The surface that this minibinder covers on IcmL (DotI), a protein from Legionella, is made of β-strands, a loop leading into one of them, and a neighboring helical stretch. Every structure described here is a computer model, and every effect on binding is a prediction from scoring those models, with nothing measured.

Target sequence: MINYLQKLLLVCFLLPTFCNASNEQVLNWTQQTLLKTLTLNYKNLDNQLESVKPNYTPEAWEDLRSFLGDKFVAIRDNQLVLHPTAIKTRQLIVQQGFENIIYWRVNQGIKVPELNLNLYFSAVVVKSNKPSYLIQSLTVTKESIN

Starting binder sequence: DLVPVKDLSPEELAEIKALLGNMTEEQAEELLEEIMSMATVAYIKRNPEDGTLKATFYDEDGDALAILNGPYRKDDD

Here is the predicted structure of the unmutated complex.
């Protein structure tokens, strides 16, 4: 009965919010993680960086530090307190690995006015036990606000 | 609204492509072509409270392939 199968597919599509529950969590987790990573105060910089580091693989963390290395020095030397905000434009692409492993590509931009930069992140996110998700790899591009 | 991907109007496609404004035109075309090659249905939702549009794409099995989000009113940043 093809009509029953078509009706079942239509019912599944009528509940897209349910089908998107984990995807929305990944989008929001990634945004909050990137915001927390960039909410830096020169007075507490080392502790703040240690607190967010577990959200990244060692390779992703090293790439982030390498990309932003001179900005961490600038935060210390100029005694900056950063107030990042999320750019509304963002995308999530669902990827399927082997053996039912799901991972996500997430594109998220962050404005950092104290550094006069927009930072555009492209992250590969995976499920993890602690934390719930993990940034497995990332790339970043810079755009000067001025 | 659920819309079969084959029935998307040129105006809807332009709105969806605008959600990829954080990349080059060539990158946006490539990503959209990849999504469209796998997707059968799109769910398009406007959120008037924050001025955003969200397009969610699903394959023939009903699994989500992509979520694209961005402002549809250019004065919201």
């Amino acid at each position: 009965m093809i009509n029953y199968l078509q009706k079942l597919l239509l019912v599944c599509f009528l509940l897209p919010t349910f089908c998107n529950a984990s995807n929305e969590q990944v989008l929001n987790w990634t945004q909050q993680t990137l915001l927390k990573t960039l909410t830096l105060n020169y007075k507490n910089l080392d502790n703040q960086l240690e607190s967010v580091k577990p959200n990244y693989t060692p390779e992703a963390w090293e790439d982030l530090r390498s990309f932003l290395g001179d900005k961490f020095v600038a935060i210390r030397d100029n005694q900056l307190v950063l107030h990042p905000t999320a750019i509304k434009t963002r995308q999530l692409i669902v990827q399927q690995g082997f053996e039912n492993i799901i991972y996500w590509r997430v594109n998220q931009g962050i404005k950092v006015p104290e550094l006069n930069l927009n930072l555009y992140f492209s992250a590969v996110v995976v499920k993890s036990n602690k934390p719930s998700y993990l940034i497995q790899s990332l790339t970043v591009t810079k755009e000067s606000i001025n | 609204d659920l819309v079969p991907v084959k029935d998307l109007s040129p105006e809807e496609l332009a709105e969806i492509k605008a959600l990829l404004g954080n990349m080059t035109e060539e990158q946006a075309e490539e990503l959209l072509e990849e999504i469209m090659s796998m997707a059968t249905v799109a769910y398009i939702k406007r959120n008037p409270e924050d001025g955003t549009l969200k397009a969610t794409f699903y394959d023939e099995d009903g699994d989500a392939l992509a979520i694209l989000n961005g402002p549809y009113r250019k004065d919201d940043d």

In the starting model, the binder's fourth strand lies along the target's R90 to V94, joined to it by backbone hydrogen bonds. Other parts of the binder reach the target's loop at K88 and T89 and its helical surface from N20 to L27. Each variant is built on the template, meaning the best design so far, and is compared with it. Substitutions always refer to the binder.

## Variant 1: A64P

A64P scores above the starting design. The binder's A64, in the loop just before the fourth strand, only grazes the target's N20, N23 and V94, whereas proline settles against N20. Its ring offers more packing surface and restricts the backbone, which may help hold the entrance to the strand in place. The gain comes despite the loss of hydrogen bonds from binder N22 to target Q91 and from binder Y58 to target N20. This variant becomes the template.

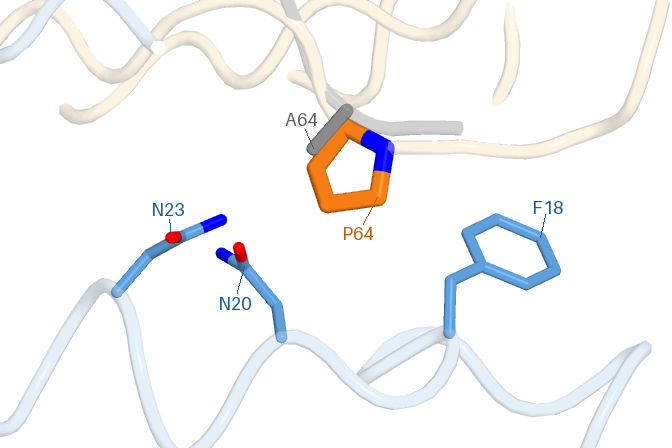
A64P is shown with the target's F18, N20 and N23, with the old side chain in gray, the new one in orange and target residues in blue. Dashes in these pictures mark polar contacts in a single prediction; only those that persist from model to model count as bonds in the text.

## Variant 2: E34L

With E34L, the design scores far below the template. E34, in the binder's second helix, forms a salt bridge with the target's R105, and leucine finds no lasting contact to replace it. An uncharged side chain cannot pair with arginine's positive charge, so the lost bridge is the likely cause. The template keeps E34.

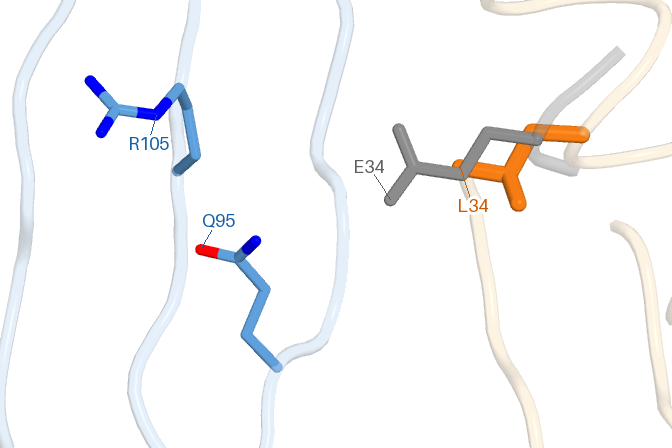
Position 34 carries E34L, drawn with the target's Q95 and R105.

## Variant 3: K54P

K54P lands far below the template. Lysine in the binder's third strand forms a salt bridge with the target's E24, while proline makes no steady contact. Proline also lacks the backbone NH used in sheet pairing, so it may distort the strand as well as remove the charge.

The binder shifts on the target. Its P64, L68 and N69 pick up contacts with the target's N23, I93 and T89, respectively, but L20 leaves target Q91, N22 leaves target Y120, and the bridge from E34 to target R105 breaks. New contacts alone are no sign of a better interface, and K54 stays.

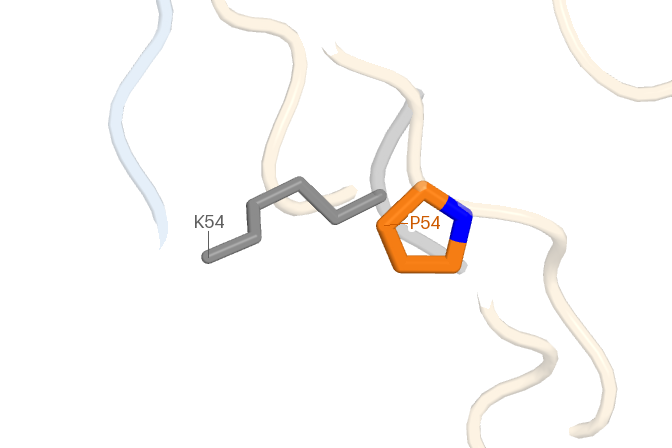
K54P is shown with the old binder laid onto the new pose and no target residue close enough to draw.

## Variant 4: G21L/D77E

The pair G21L/D77E scores far below the template, and the model cannot place the binder with confidence. In the template, the loop residue G21 makes a backbone hydrogen bond to the target's Q91. The binder's last residue, D77, packs against the target's I87 and K88 and hydrogen bonds to the backbone of K88 and to T89.

Leucine may not tolerate a loop shape open to glycine, and glutamate's extra carbon may push its carboxylate out of position. Either could explain the drop, and neither substitution is kept.

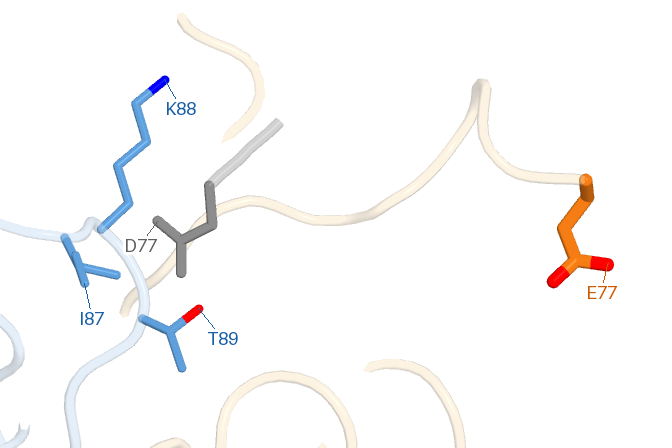
D77E appears beside the target's I87, K88 and T89, with the variant laid onto the earlier design's pose.

## Variant 5: N22G/I67L

N22G/I67L scores below the template. The binder's loop residue N22 rests on the target's T89 and Y120, but glycine only brushes Y120. In the fourth strand, leucine keeps I67's backbone pairing with target L92 and its packing on E24 and L27, while losing touch with N23.

Elsewhere, binder P71 gains packing on target K88, but P64 leaves target N20 and N69 loses its hydrogen bond to the K88 backbone. Thinner packing overall may account for the decline, though it cannot be assigned to one substitution. The template is unchanged.

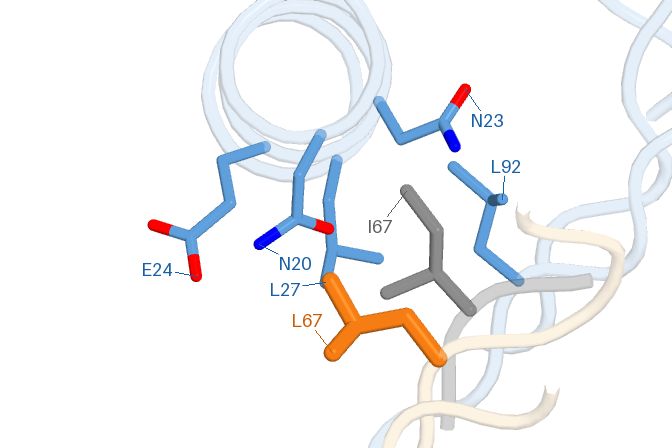
I67L is drawn among the target's N20, N23, E24, L27 and L92.

## Variant 6: D1S/L65V

Combining D1S and L65V gives a design that scores above the template. Neither residue at binder position 1 holds a contact with the target. At position 65, in the fourth strand, valine preserves leucine's backbone pairing with the target's V94. The binder's N22 also regains its hydrogen bond to target Q91.

Valine branches at its β-carbon and favors strand conformations, so it could steady the paired edge. The contacts at the changed positions do not explain the gain, however, and D1S may contribute. Both substitutions enter the template.

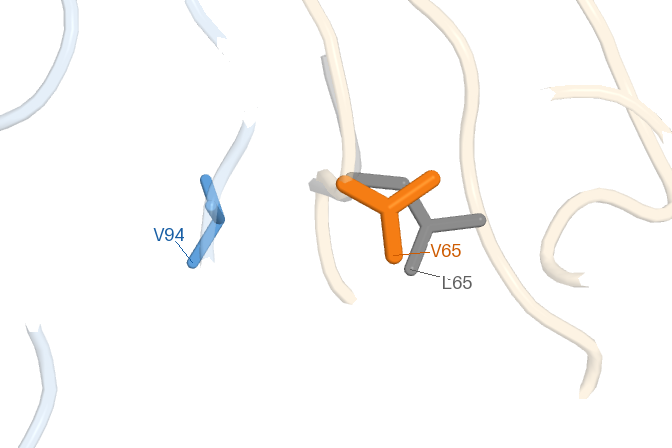
L65V is shown next to the target's V94.

## Variant 7: L2Y/P71R

L2Y/P71R falls far below the template and yields no reliable binding pose. L2, in the binder's first strand, has no stable target contact in the template, while P71, in the fourth strand, packs on the target's T89. Arginine replaces a compact, rigid ring with a long, positive side chain near the target's K88, which could be unfavorable. Tyrosine might also disturb the binder's own fold. Both are discarded.

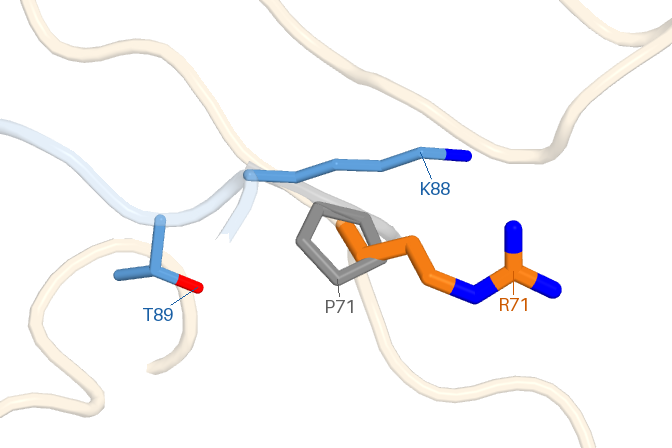
P71R is seen with the target's K88 and T89, with the variant overlaid on the earlier design's pose.

## Variant 8: K6E/N22G

K6E/N22G scores about level with the template. Binder position 6 lies in a loop and holds no target contact with either charge. Glycine at 22 gives up asparagine's packing on the target's T89 and its hydrogen bond to Q91, and only skims Y120. Meanwhile, the neighboring G21 gains a backbone hydrogen bond to Q91, which may compensate. With no clear gain, the template stays.

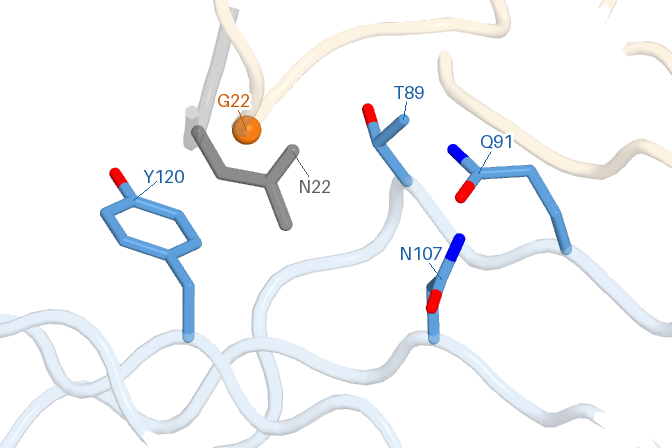
N22G is drawn with the target's T89, Q91, N107 and Y120.

## Variant 9: L2A/E34D

The design carrying L2A/E34D scores below the template. Binder position 2 has no steady target contact before or after. Aspartate at 34 keeps the negative charge but loses the salt bridge to the target's R105, probably because it is a carbon shorter. Together with E34L, this suggests that the position needs both charge and reach, although L2A could share the blame. Neither substitution is carried forward.

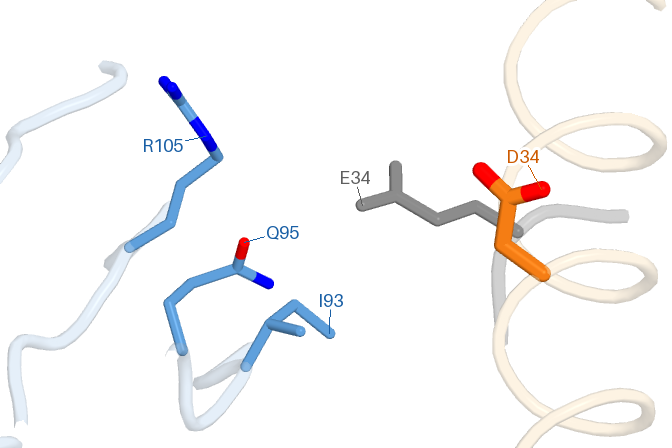
E34D is shown with the target's I93, Q95 and R105.

## Variant 10: T24S/I67L

T24S/I67L leaves the score about where it was. The binder's loop position 24 makes no lasting target contact as threonine or serine. In this template, I67 packs on the target's N20, N23 and L27, whereas leucine packs on E24 and L27 and retains the backbone pairing with L92. Binder D50 loses its backbone hydrogen bond to target K88.

Leucine thus seems tolerable in this setting, perhaps because it is the same size as isoleucine and still covers L27. The pair is not adopted.

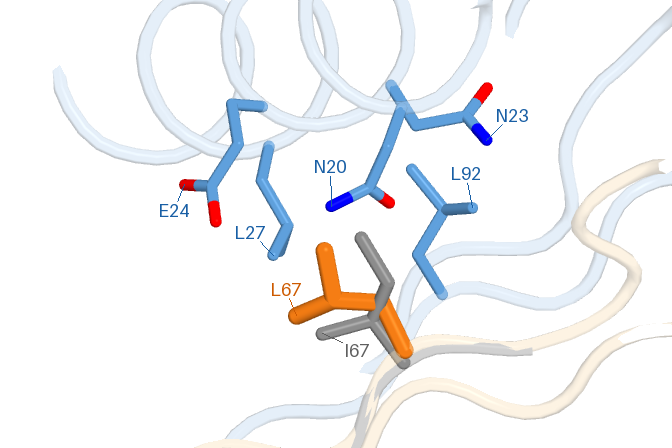
I67L sits beside the target's N20, N23, E24, L27 and L92.

## Variant 11: N22G

On its own, N22G scores on a par with the template. As in variant 8, the binder loses its side-chain contacts with the target's T89 and Q91 and retains a faint touch on Y120, while the backbone of G21 bonds to Q91. The asparagine therefore appears dispensable here, although the template keeps it. The decline in variant 5 may reflect the combination with I67L or the earlier template.

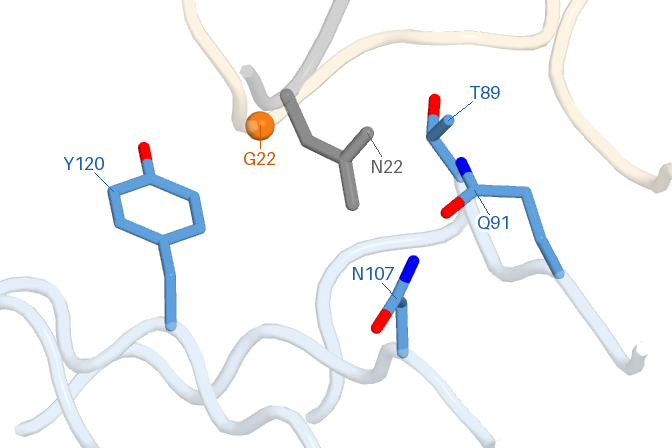
The single substitution N22G is shown with the target's T89, Q91, N107 and Y120.

## Variant 12: P4D/A14E

P4D/A14E scores much the same as the template. These positions, in the binder's first strand and first helix, have no steady target contacts before or after, so the added negative charges find no partner. Binder Y58 gains a hydrogen bond to the backbone of target P16 without an evident benefit. The template stays as it is.

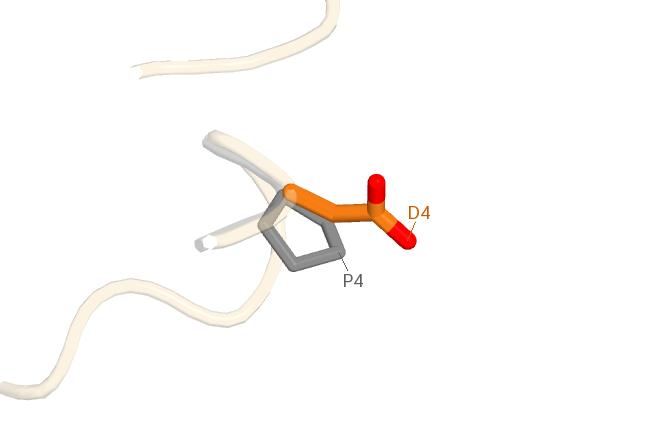
P4D is shown with no target residue near enough to be drawn.

## Variant 13: L31I/I67W

L31I/I67W scores far below the template, with no dependable placement of the binder. L31, in the second helix, normally packs on the target's I93, and I67 lies against the target's helical surface while its backbone pairs with L92. Tryptophan may be too bulky for a space that accepts isoleucine or leucine, forcing the strands apart. Isoleucine at 31 changes the packing shape and suits a helix less well, so it may also contribute. Both are dropped.

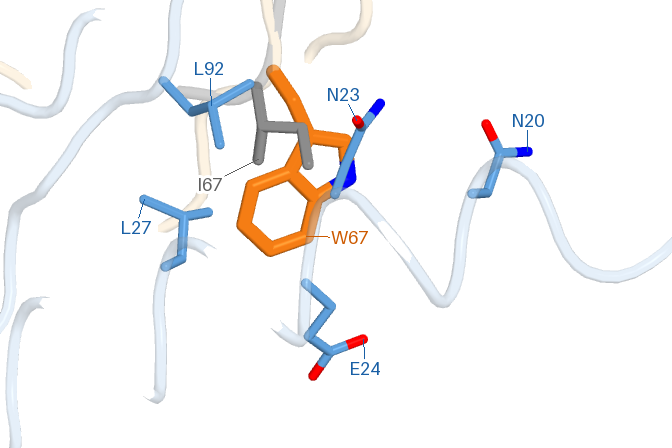
I67W is drawn with the target's N20, N23, E24, L27 and L92.

## Variant 14: E60K/N69Q

With E60K/N69Q, the design scores above the template. Binder position 60, in a loop, has no steady target contact in either form. In the fourth strand, N69 pairs with the target's R90 through the backbone. Glutamine keeps that pairing and also packs on R90 and hydrogen bonds to it.

The extra carbon plausibly brings the amide within reach of its partner. That is the most visible explanation, but the charge reversal at 60 may matter too. Both substitutions join the template.

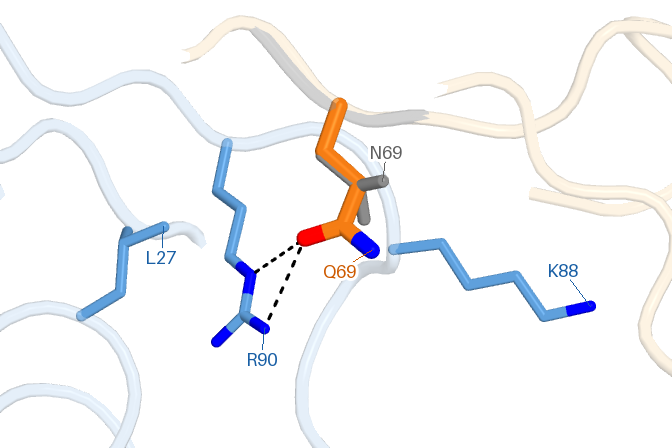
N69Q is shown with the target's L27, K88 and R90.

## Variant 15: L20E/A66R

L20E/A66R comes in far below the template, and its position on the target is uncertain. L20, in the binder's first helix, packs on the target's Q91, while A66, in the fourth strand, lightly touches L92 and I93. Glutamate puts a charge where a nonpolar side chain was packed, and arginine may crowd the strand junction near the target's positive R105. Their effects cannot be separated, and neither is retained.

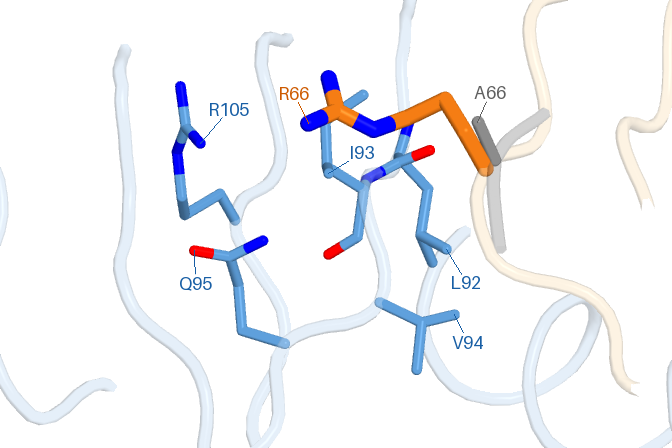
A66R is seen with the target's L92, I93, V94, Q95 and R105, with the variant laid onto the earlier design's pose.

## Variant 16: L19I

L19I scores below the template. L19, in the binder's first helix, makes a backbone hydrogen bond to the target's Q91. Isoleucine loses that bond and only grazes T89, and binder P71 no longer packs on target K88. Branching close to the backbone may alter the end of the helix enough to misalign the bond. The template keeps leucine.

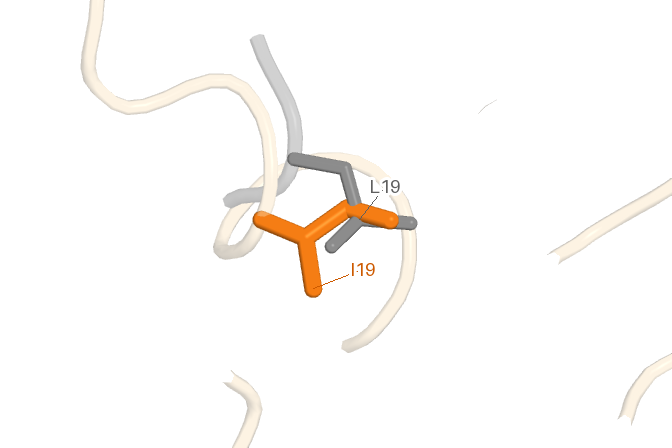
L19I is shown without target residues, as none is close enough to draw.

## The resulting design

The best design is variant 14, which carries D1S/E60K/A64P/L65V/N69Q. It scores far above the starting binder, and its interface is predicted with confidence.

Final binder sequence: SLVPVKDLSPEELAEIKALLGNMTEEQAEELLEEIMSMATVAYIKRNPEDGTLKATFYDKDGDPVAILQGPYRKDDD

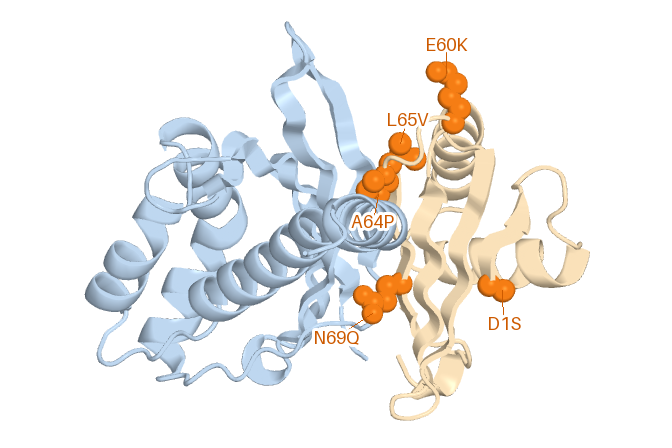
The whole final complex is shown with the target in pale blue, the binder in pale orange and the side chains that differ from the start as orange spheres.

## What this target wants from a binder

The predictions favor a binder strand whose V65, I67 and Q69 pair through the backbone with the target's V94, L92 and R90. Proline suits the entrance at 64, a medium-sized aliphatic side chain at 67 covers target L27, and glutamine at 69 reaches R90. The support for V65 and Q69 comes from paired substitutions.

Around this strand, the models favor glutamate at binder position 34 for target R105 and lysine at 54 for target E24. Nonpolar binder residues supply the packing, with L31 and I35 on target I93, and L20 and L68 on target Q91. Leucine is preferred to isoleucine at 19, where the backbone bonds to Q91. The binder's D50, P71 and D77 hold the target's loop at K88 and T89, while position 22 tolerates asparagine or glycine.

The clearest changes to avoid are those that remove either salt bridge, including proline in the third strand. Bulky or newly charged side chains at binder positions 20, 21, 66, 67 and 71, and a longer acid at 77, also accompany large drops in predicted binding, though each is tested only alongside another substitution.